The binder in this run covered a largely hydrophobic face of the alginate biosynthesis protein AlgA, formed by neighbouring β-strands and edged by loops with polar and charged side chains. It was a 66-residue minibinder that laid three helices against this surface.

Target sequence: MIREKEPVLTTESNKNLLGGAYKQPNKSLISFINKVKKAKAIRREIKPWGFYSIILMSENFLIKYLFINPLSCTSKQFHHYRDEYHIVLSGVGYVSLGDKEYAIVKDHMIEIPREVSHRIENRSTSSPLEIVEFQIGEHLSDNDIVRLDDVYGRF

Starting binder: ESFLSKILKRLSAGARVYVLKIFRKMLKKAGEDEDAEIIKALMESFKDMEFTEEEEEEIEELLEEQ

Here is the predicted structure of the unmutated complex.
């Protein structure tokens, strides 16, 4: 693999003891960041309640940005093969977790274990609700969505 | 500047540190392969963000634990 061929030359470049004062960023780290397949282009997936964009997608983890319109909500759903972690970026809203409902505001952190039903709702008449969502699991697919209801009749 | 970096800069200090804890969980799931290296690279990119001294200490601990 790459590690076998880089160590000596990379070490000399990083130290640069004779060439001067400037030390360049670690090129291996930059290369790994650039290898994250979904780091460059952001696609919006339009939904009745707003849209989401996939920021980063890998086999066992996924990062998603959610934009929820005023007076809109997601379906009530749960998953078998993933856990979700949500952080509110802006706005105010409500999250249902099982039979309980919680108000959420900026910087609130919500853990949603697998098998737990959840719904996100924006009750503001004027402001969007923005959330960053992290998924970790064995099967990160829309096929792992079990919808219990949907105010829009399909999701 | 990446879209993820812009998002993370909008968060409070505590929320940013919480994201690092989520990345640690991702590392445990990814094992020692290409997925693990991607997560490590993402965690290292947090060093380029502005944190308070208290946040920097917590970040260093999270980076050193594996």
């Amino acid at each position: 693999m790459i590690r076998e061929k880089e160590p000596v030359l990379t070490t000399e470049s990083n130290k640069n003891l004779l060439g001067g004062a400037y030390k360049q960023p670690n090129k291996s780290l930059i290369s790994f960041i650039n290898k994250v397949k979904k780091a460059k282009a952001i696609r919006r997936e339009i939904k009745p309640w707003g849209f989401y964009s996939i920021i980063l997608m890998s086999e066992n983890f996924l990062i998603k940005y959610l934009f929820i319109n005023p007076l809109s909500c997601t379906s009530k759903q749960f998953h078998h093969y993933r856990d979700e972690y949500h952080i509110v970026l802006s706005g105010v809203g409500y999250v249902s977790l099982g039979d309980k409902e919680y108000a959420i505001v900026k910087d609130h952190m919500i853990e949603i274990p697998r098998e737990v039903s959840h719904r996100i709702e924006n009750r503001s008449t004027s402001s969007p609700l923005e959330i960053v969502e992290f998924q970790i699991g064995e099967h990160l697919s829309d096929n792992d969505i079990v919808r219990l209801d949907d105010v829009y009749g399909r999701f | 500047e990446s879209f993820l970096s812009k998002i993370l800069k909008r968060l409070s200090a505590g929320a940013r540190v919480y994201v690092l804890k989520i990345f640690r969980k991702m590392l445990k799931k990814a094992g020692e392969d290409e997925d693990a290296e991607i997560i490590k690279a993402l965690m290292e990119s947090f060093k380029d963000m502005e944190f308070t001294e208290e946040e920097e200490e917590e970040i260093e601990e999270l980076l050193e634990e594996q």

All structures and outcomes here came from computer prediction, and none was confirmed by experiment. Each variant was made from the reference, the best design up to that point, and compared with it. Replacements always refer to the binder.

The first variant was S12H, in the loop after helix 1, where the serine rested against target D107 and made a backbone hydrogen bond to it. The predicted call was weaker binding. Histidine still touched D107, but the hydrogen bond was gone, perhaps because the larger ring kept the loop from settling into place.

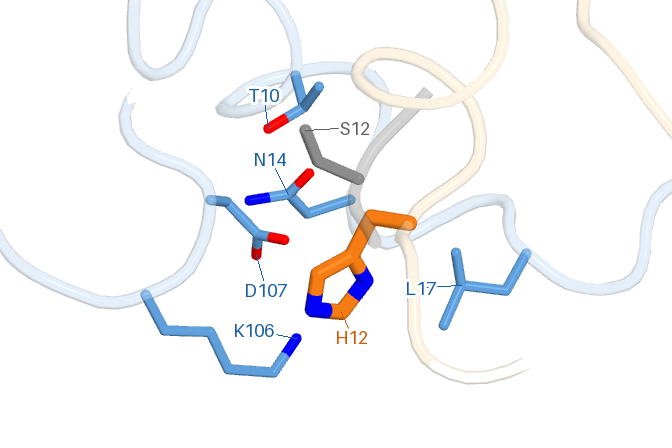
S12H near target K106 and D107, with the old side chain in gray, the new one in orange and target residues in blue. The close-ups each come from a single predicted structure, whose polar contacts are dashed; the text goes by what most predictions agree on, which may be fewer bonds.

R10L came with E44Q. R10, in helix 1, formed a salt bridge with target E130 and a backbone hydrogen bond to target K106, while E44 had no steady contact. If both replacements were made, the model predicted, the binder would bind far worse. No reliable pose emerged. Leucine cannot pair with E130, making R10L the likelier culprit, though it was not tested alone.

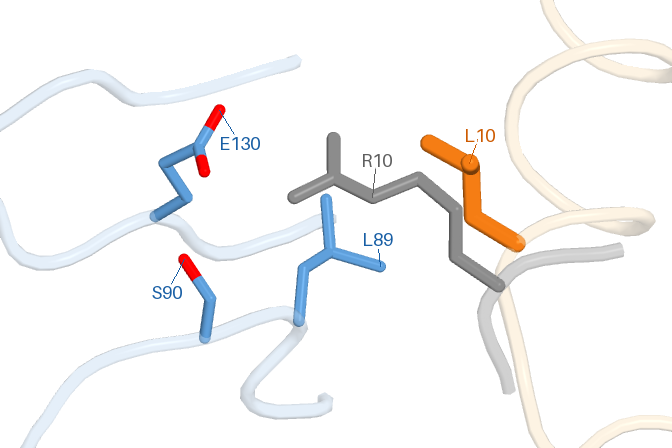
R10L laid onto the earlier pose, near target L89, S90 and E130.

M26V shortened a helix 2 side chain that lay against target F61, F134 and I136. Predicted binding deteriorated relative to the reference. Valine kept F61 and I136 but lost F134, and in the shifted pose binder K29 lost its salt bridge to target E138. Methionine's long, flexible chain probably spanned this patch better.

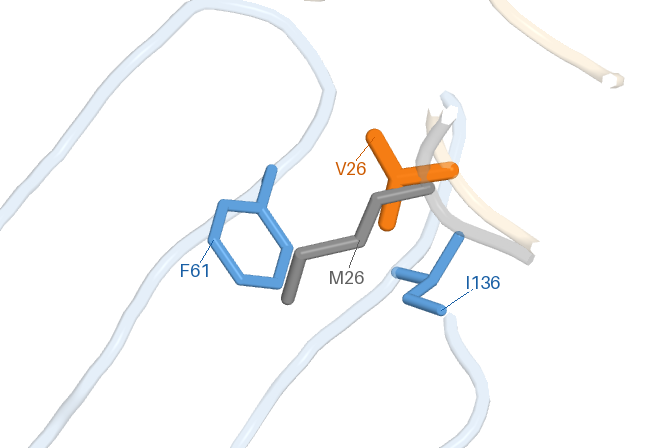
M26V beside target F61 and I136.

F23L and K29E both changed helix 2. F23 touched target F134, and K29 lay against target N60, I136 and E138. Their joint effect on predicted binding was a large reduction. The binder shifted, L23 had no steady contact, and E29 kept only I136. Losing the aromatic ring or placing a negative charge near E138 could each have been responsible.

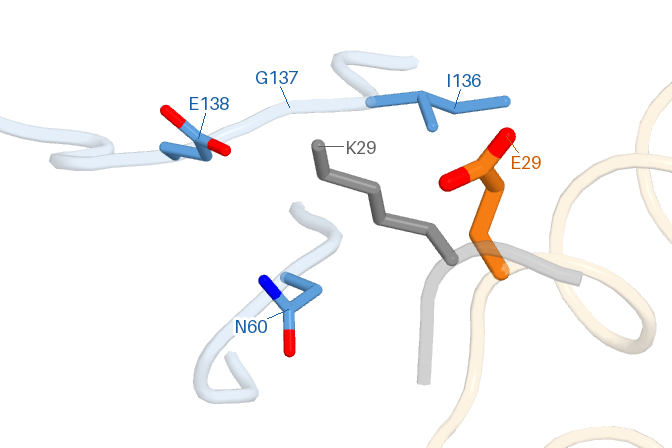
K29E near target N60, I136 and E138.

L4I was paired with R10Y in helix 1. L4 sat against target I55 and I63, and R10 held its links to target K106 and E130. After these replacements, predicted affinity was far lower, and the model could not place the binder with confidence. Losing the arginine again accompanied a steep drop, although the differently branched isoleucine may have contributed.

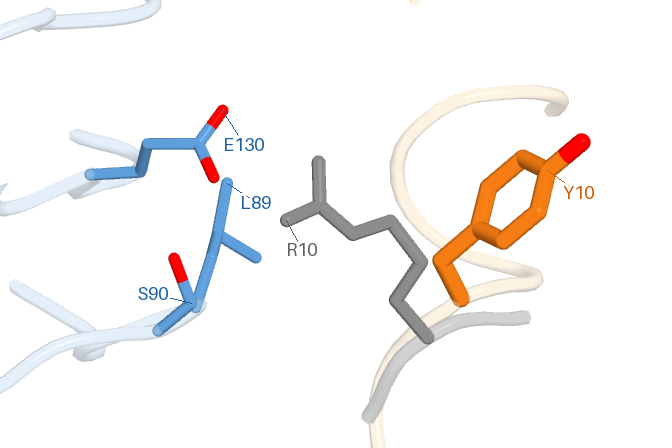
R10Y laid onto the earlier pose, near target L89, S90 and E130.

M26Y and I39F put aromatic rings at two positions that touched target F61, with M26 also reaching F134 and I136. The computed verdict was worse binding. Y26 met target F32, N60, F61 and I136 but missed F134, and F39 had no steady contact. The pose moved, and binder F23 also left F134, suggesting that the added bulk fitted poorly.

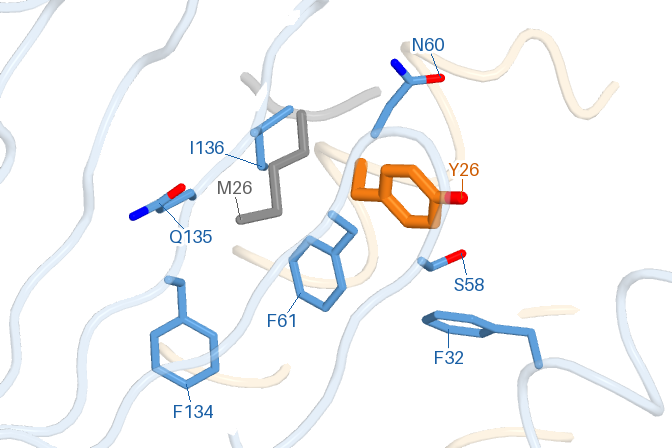
M26Y among target F32, N60, F61, F134 and I136.

G31K gave a side chain to the loop between helices 2 and 3, where glycine had no steady contact. With it, the binder was expected to bind better, and this variant became the reference. K31 settled against target N60, taking over that contact from binder K29. As the pose adjusted, binder I38 reached target L56, and binder D35 lost its hydrogen bond to target S58. The lysine's reach probably helped, and its charge may have suited nearby target E59, though no salt bridge appeared.

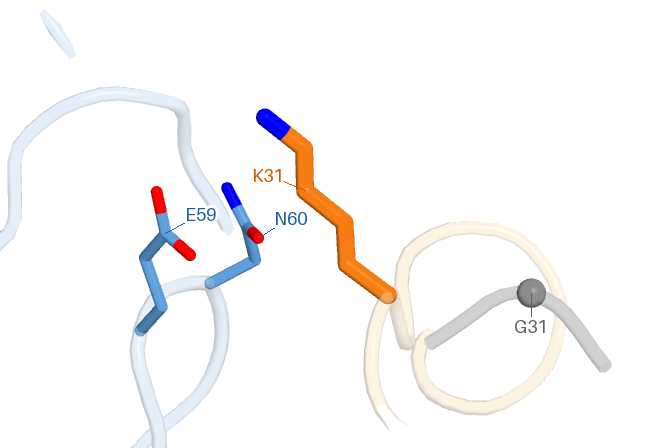
G31K beside target E59 and N60.

L11N replaced a loop leucine that nestled against target I87 and L89. Predicted binding fell far below that of the reference. Asparagine hydrogen-bonded to target D107 instead, and the binder moved: I7 left target Y65 and V132, and R10 lost its salt bridge. A polar bond was apparently poor compensation for a hydrophobic anchor that positioned helix 1.

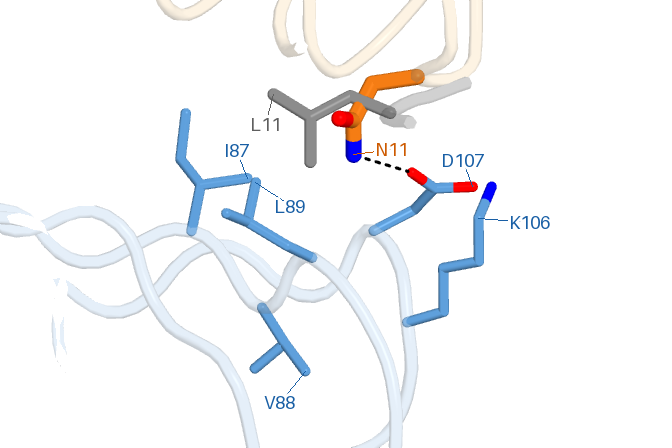
L11N near target I87, L89 and D107.

E34Y and L42W enlarged two helix 3 residues. E34 had no steady contact, and L42 only grazed target L56. The predicted effect was a reduction in binding. Y34 merely brushed target V36, W42 still grazed L56, and binder D35 regained its hydrogen bond to target S58. These contacts did not explain the decline.

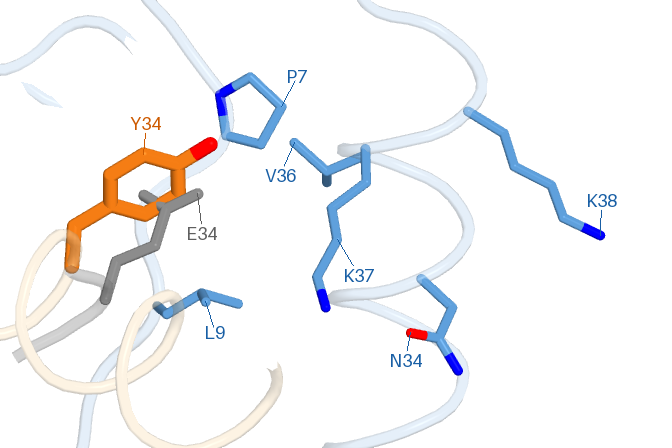
E34Y near target N34, V36 and K38.

K29Q removed the charge from a residue that touched target I136 and formed a salt bridge with target E138. Afterwards, modelled affinity was about the same, so the reference stayed. Glutamine kept I136 in a shifted pose, without the salt bridge. That ion pair evidently added little.

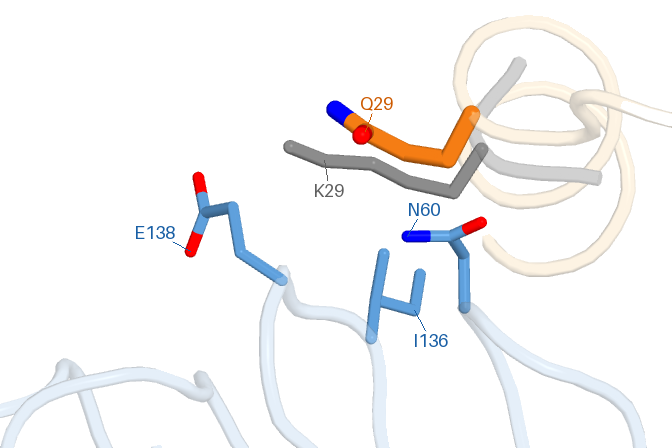
K29Q near target N60, I136 and E138.

A41H changed a helix 3 alanine with no steady target contact. The predicted call was no real difference. The pose shifted and histidine reached target L29, a contact perhaps too peripheral to matter.

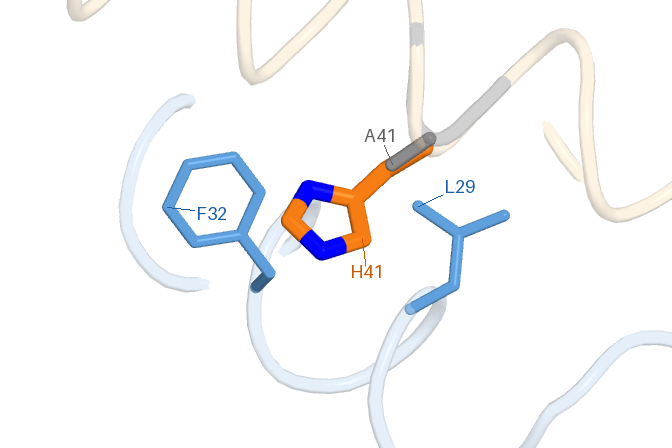
A41H near target L29 and F32.

Q66P altered the binder's C-terminal residue, which had no lasting contact with the target. With proline there, the binder was predicted to bind about equally well. The pose moved, but this position stayed clear of the interface.

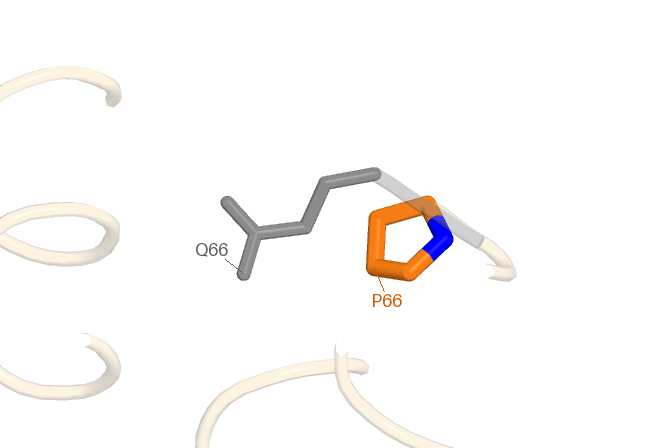
Q66P, with no target residue close enough to be drawn.

I39F was then tried alone, replacing the helix 3 isoleucine that leaned on target F61. Computed binding weakened against the reference. As before, F39 found no steady contact, and this time the shift also took binder K31 off target N60. The rigid ring seemed unable to occupy the isoleucine's place, so it could account for the earlier decline alongside M26Y.

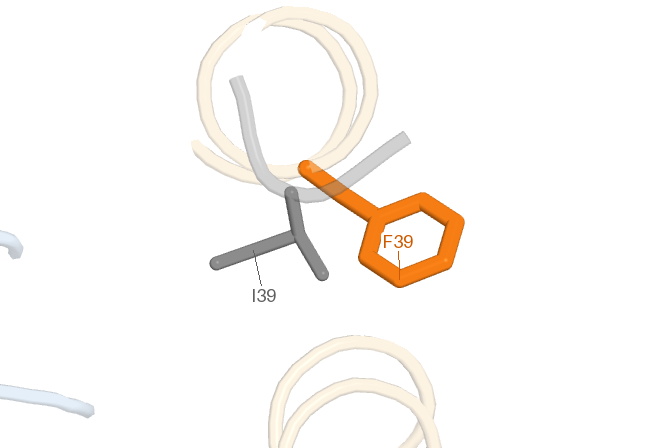
I39F, with no target residue close enough to be drawn.

I38M and A41P changed helix 3, where I38 touched target L56 and A41 had no steady partner. Their effect on predicted binding was roughly neutral. Methionine preserved the L56 contact, suggesting that either hydrophobic chain would serve. Proline, despite its tendency to disturb helices, was tolerated and made no steady contact.

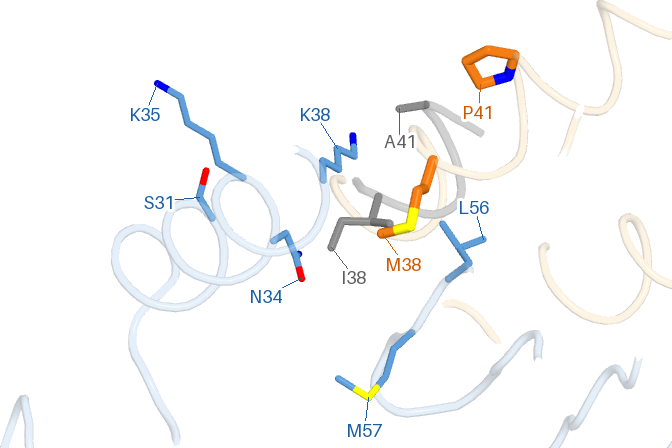
I38M and A41P near target K35, L56 and M57.

S2M was combined with E34Y, at two positions without steady target contacts. After the pair, predicted affinity was lower. M2 found no partner, while Y34 lay against target S31 and K35 in a shifted pose. Both variants containing E34Y had declined, which cast suspicion on it, but it was never isolated and its contacts offered no clear reason.

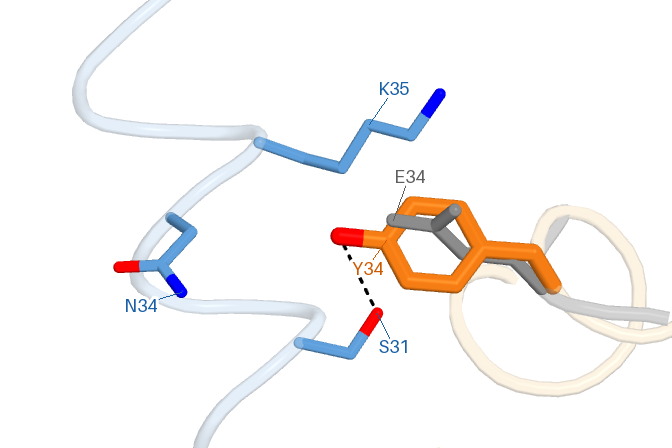
E34Y beside target S31, N34 and K35.

K29A came with E32K. K29 touched target I136 and paired with target E138, while E32, in the loop after helix 2, had no steady contact. The computed verdict was better binding, and this became the new reference. The pose shifted, with A29 only brushing target N60 and I136, and K32 just reaching target E59. Exchanging a negative charge for a positive one near E59 plausibly helped, but such light contacts could not assign credit to either replacement.

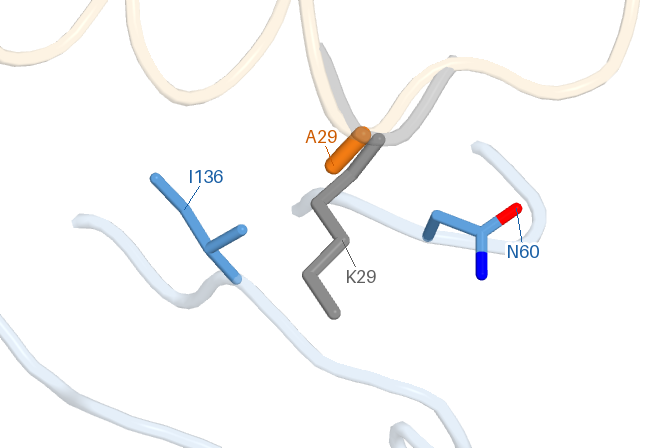
K29A near target N60 and I136.

L4K and V19Y changed residues on the hydrophobic face: L4 against target I55 and I63, and V19 against target F134. With both, the binder was expected to bind far worse. K4 had no steady contact. Y19 spread across target L29, F32, I87, V132 and F134, but the binder moved, with F3 leaving target I55 and I7 leaving target Y65 and L89. Either the charge or an oversized ring could have pried helix 1 away.

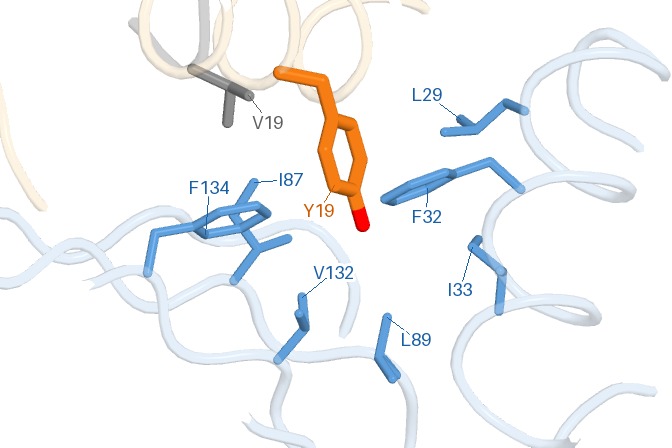
V19Y among target L29, F32, I87, V132 and F134.

I7L swapped isomers at a helix 1 position touching target Y65, L89 and V132. Predicted binding held about steady. Leucine kept the same partners, although the shifted pose took binder K25 off target I136 and binder M26 off target F134. This site apparently accepted either aliphatic shape.

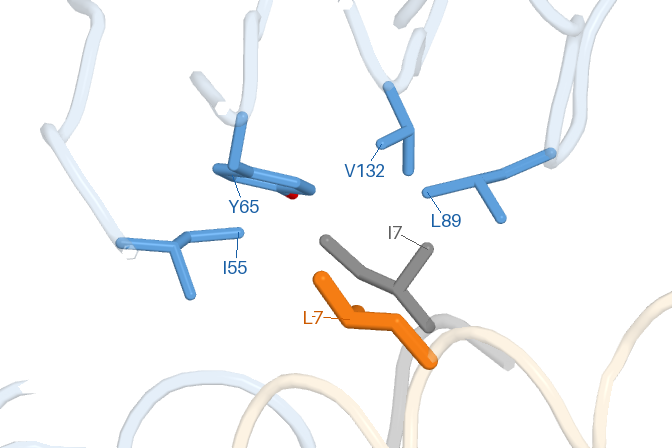
I7L among target I55, Y65, L89 and V132.

S5F was paired with Y18I. S5 had no steady contact, while Y18, in helix 2, lay on target I87 and M109. The modelled effect on binding was about neutral. F5 found no partner and I18 kept only M109, while binder K25 and M26 again lost I136 and F134 respectively. The tyrosine ring seemed dispensable, at least in this combination.

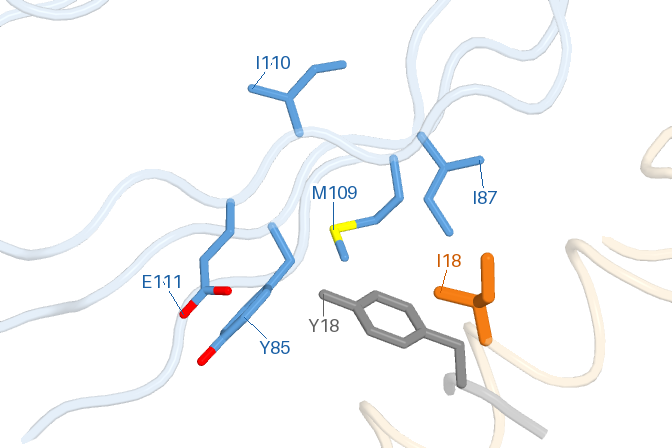
Y18I near target Y85, I87 and M109.

The best design overall carried K29A, G31K and E32K. It had a confidently modelled interface and was predicted to bind better than the starting binder.

Final binder: ESFLSKILKRLSAGARVYVLKIFRKMLKAAKKDEDAEIIKALMESFKDMEFTEEEEEEIEELLEEQ

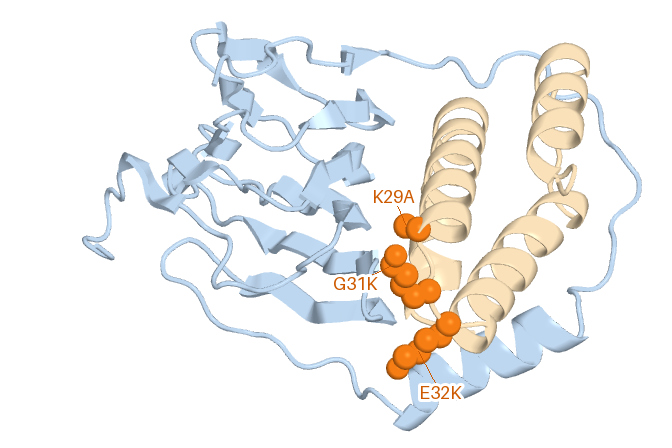
The final complex, with the target in pale blue, the binder in pale orange and the side chains that differ from the start as orange spheres.

On this target, the predictions favor a hydrophobic core with side chains of well-matched size. Binder F3, L4 and I7 covered the strands around target I55, I63 and Y65, with leucine also acceptable at position 7. L11 anchored the following loop on target I87 and L89. V19, I22 and a long, flexible M26 gathered around target F134, while I39 suited target F61 and either isoleucine or methionine at position 38 served target L56.

At the rim, the predictions favor keeping binder R10 opposite target E130, though it was only changed in pairs, and the small S12 against target D107. They also favor lysine at position 31 beside target N60, and possibly at 32 near target E59. The salt bridge from position 29 to target E138 appeared optional. They argue against a polar residue at 11, a short one at 26 and phenylalanine at 39, and less certainly against charge at 4, an acid at 29 or tyrosine at 19 or 34. Larger rings often found new contacts, but no variant that added one improved predicted binding.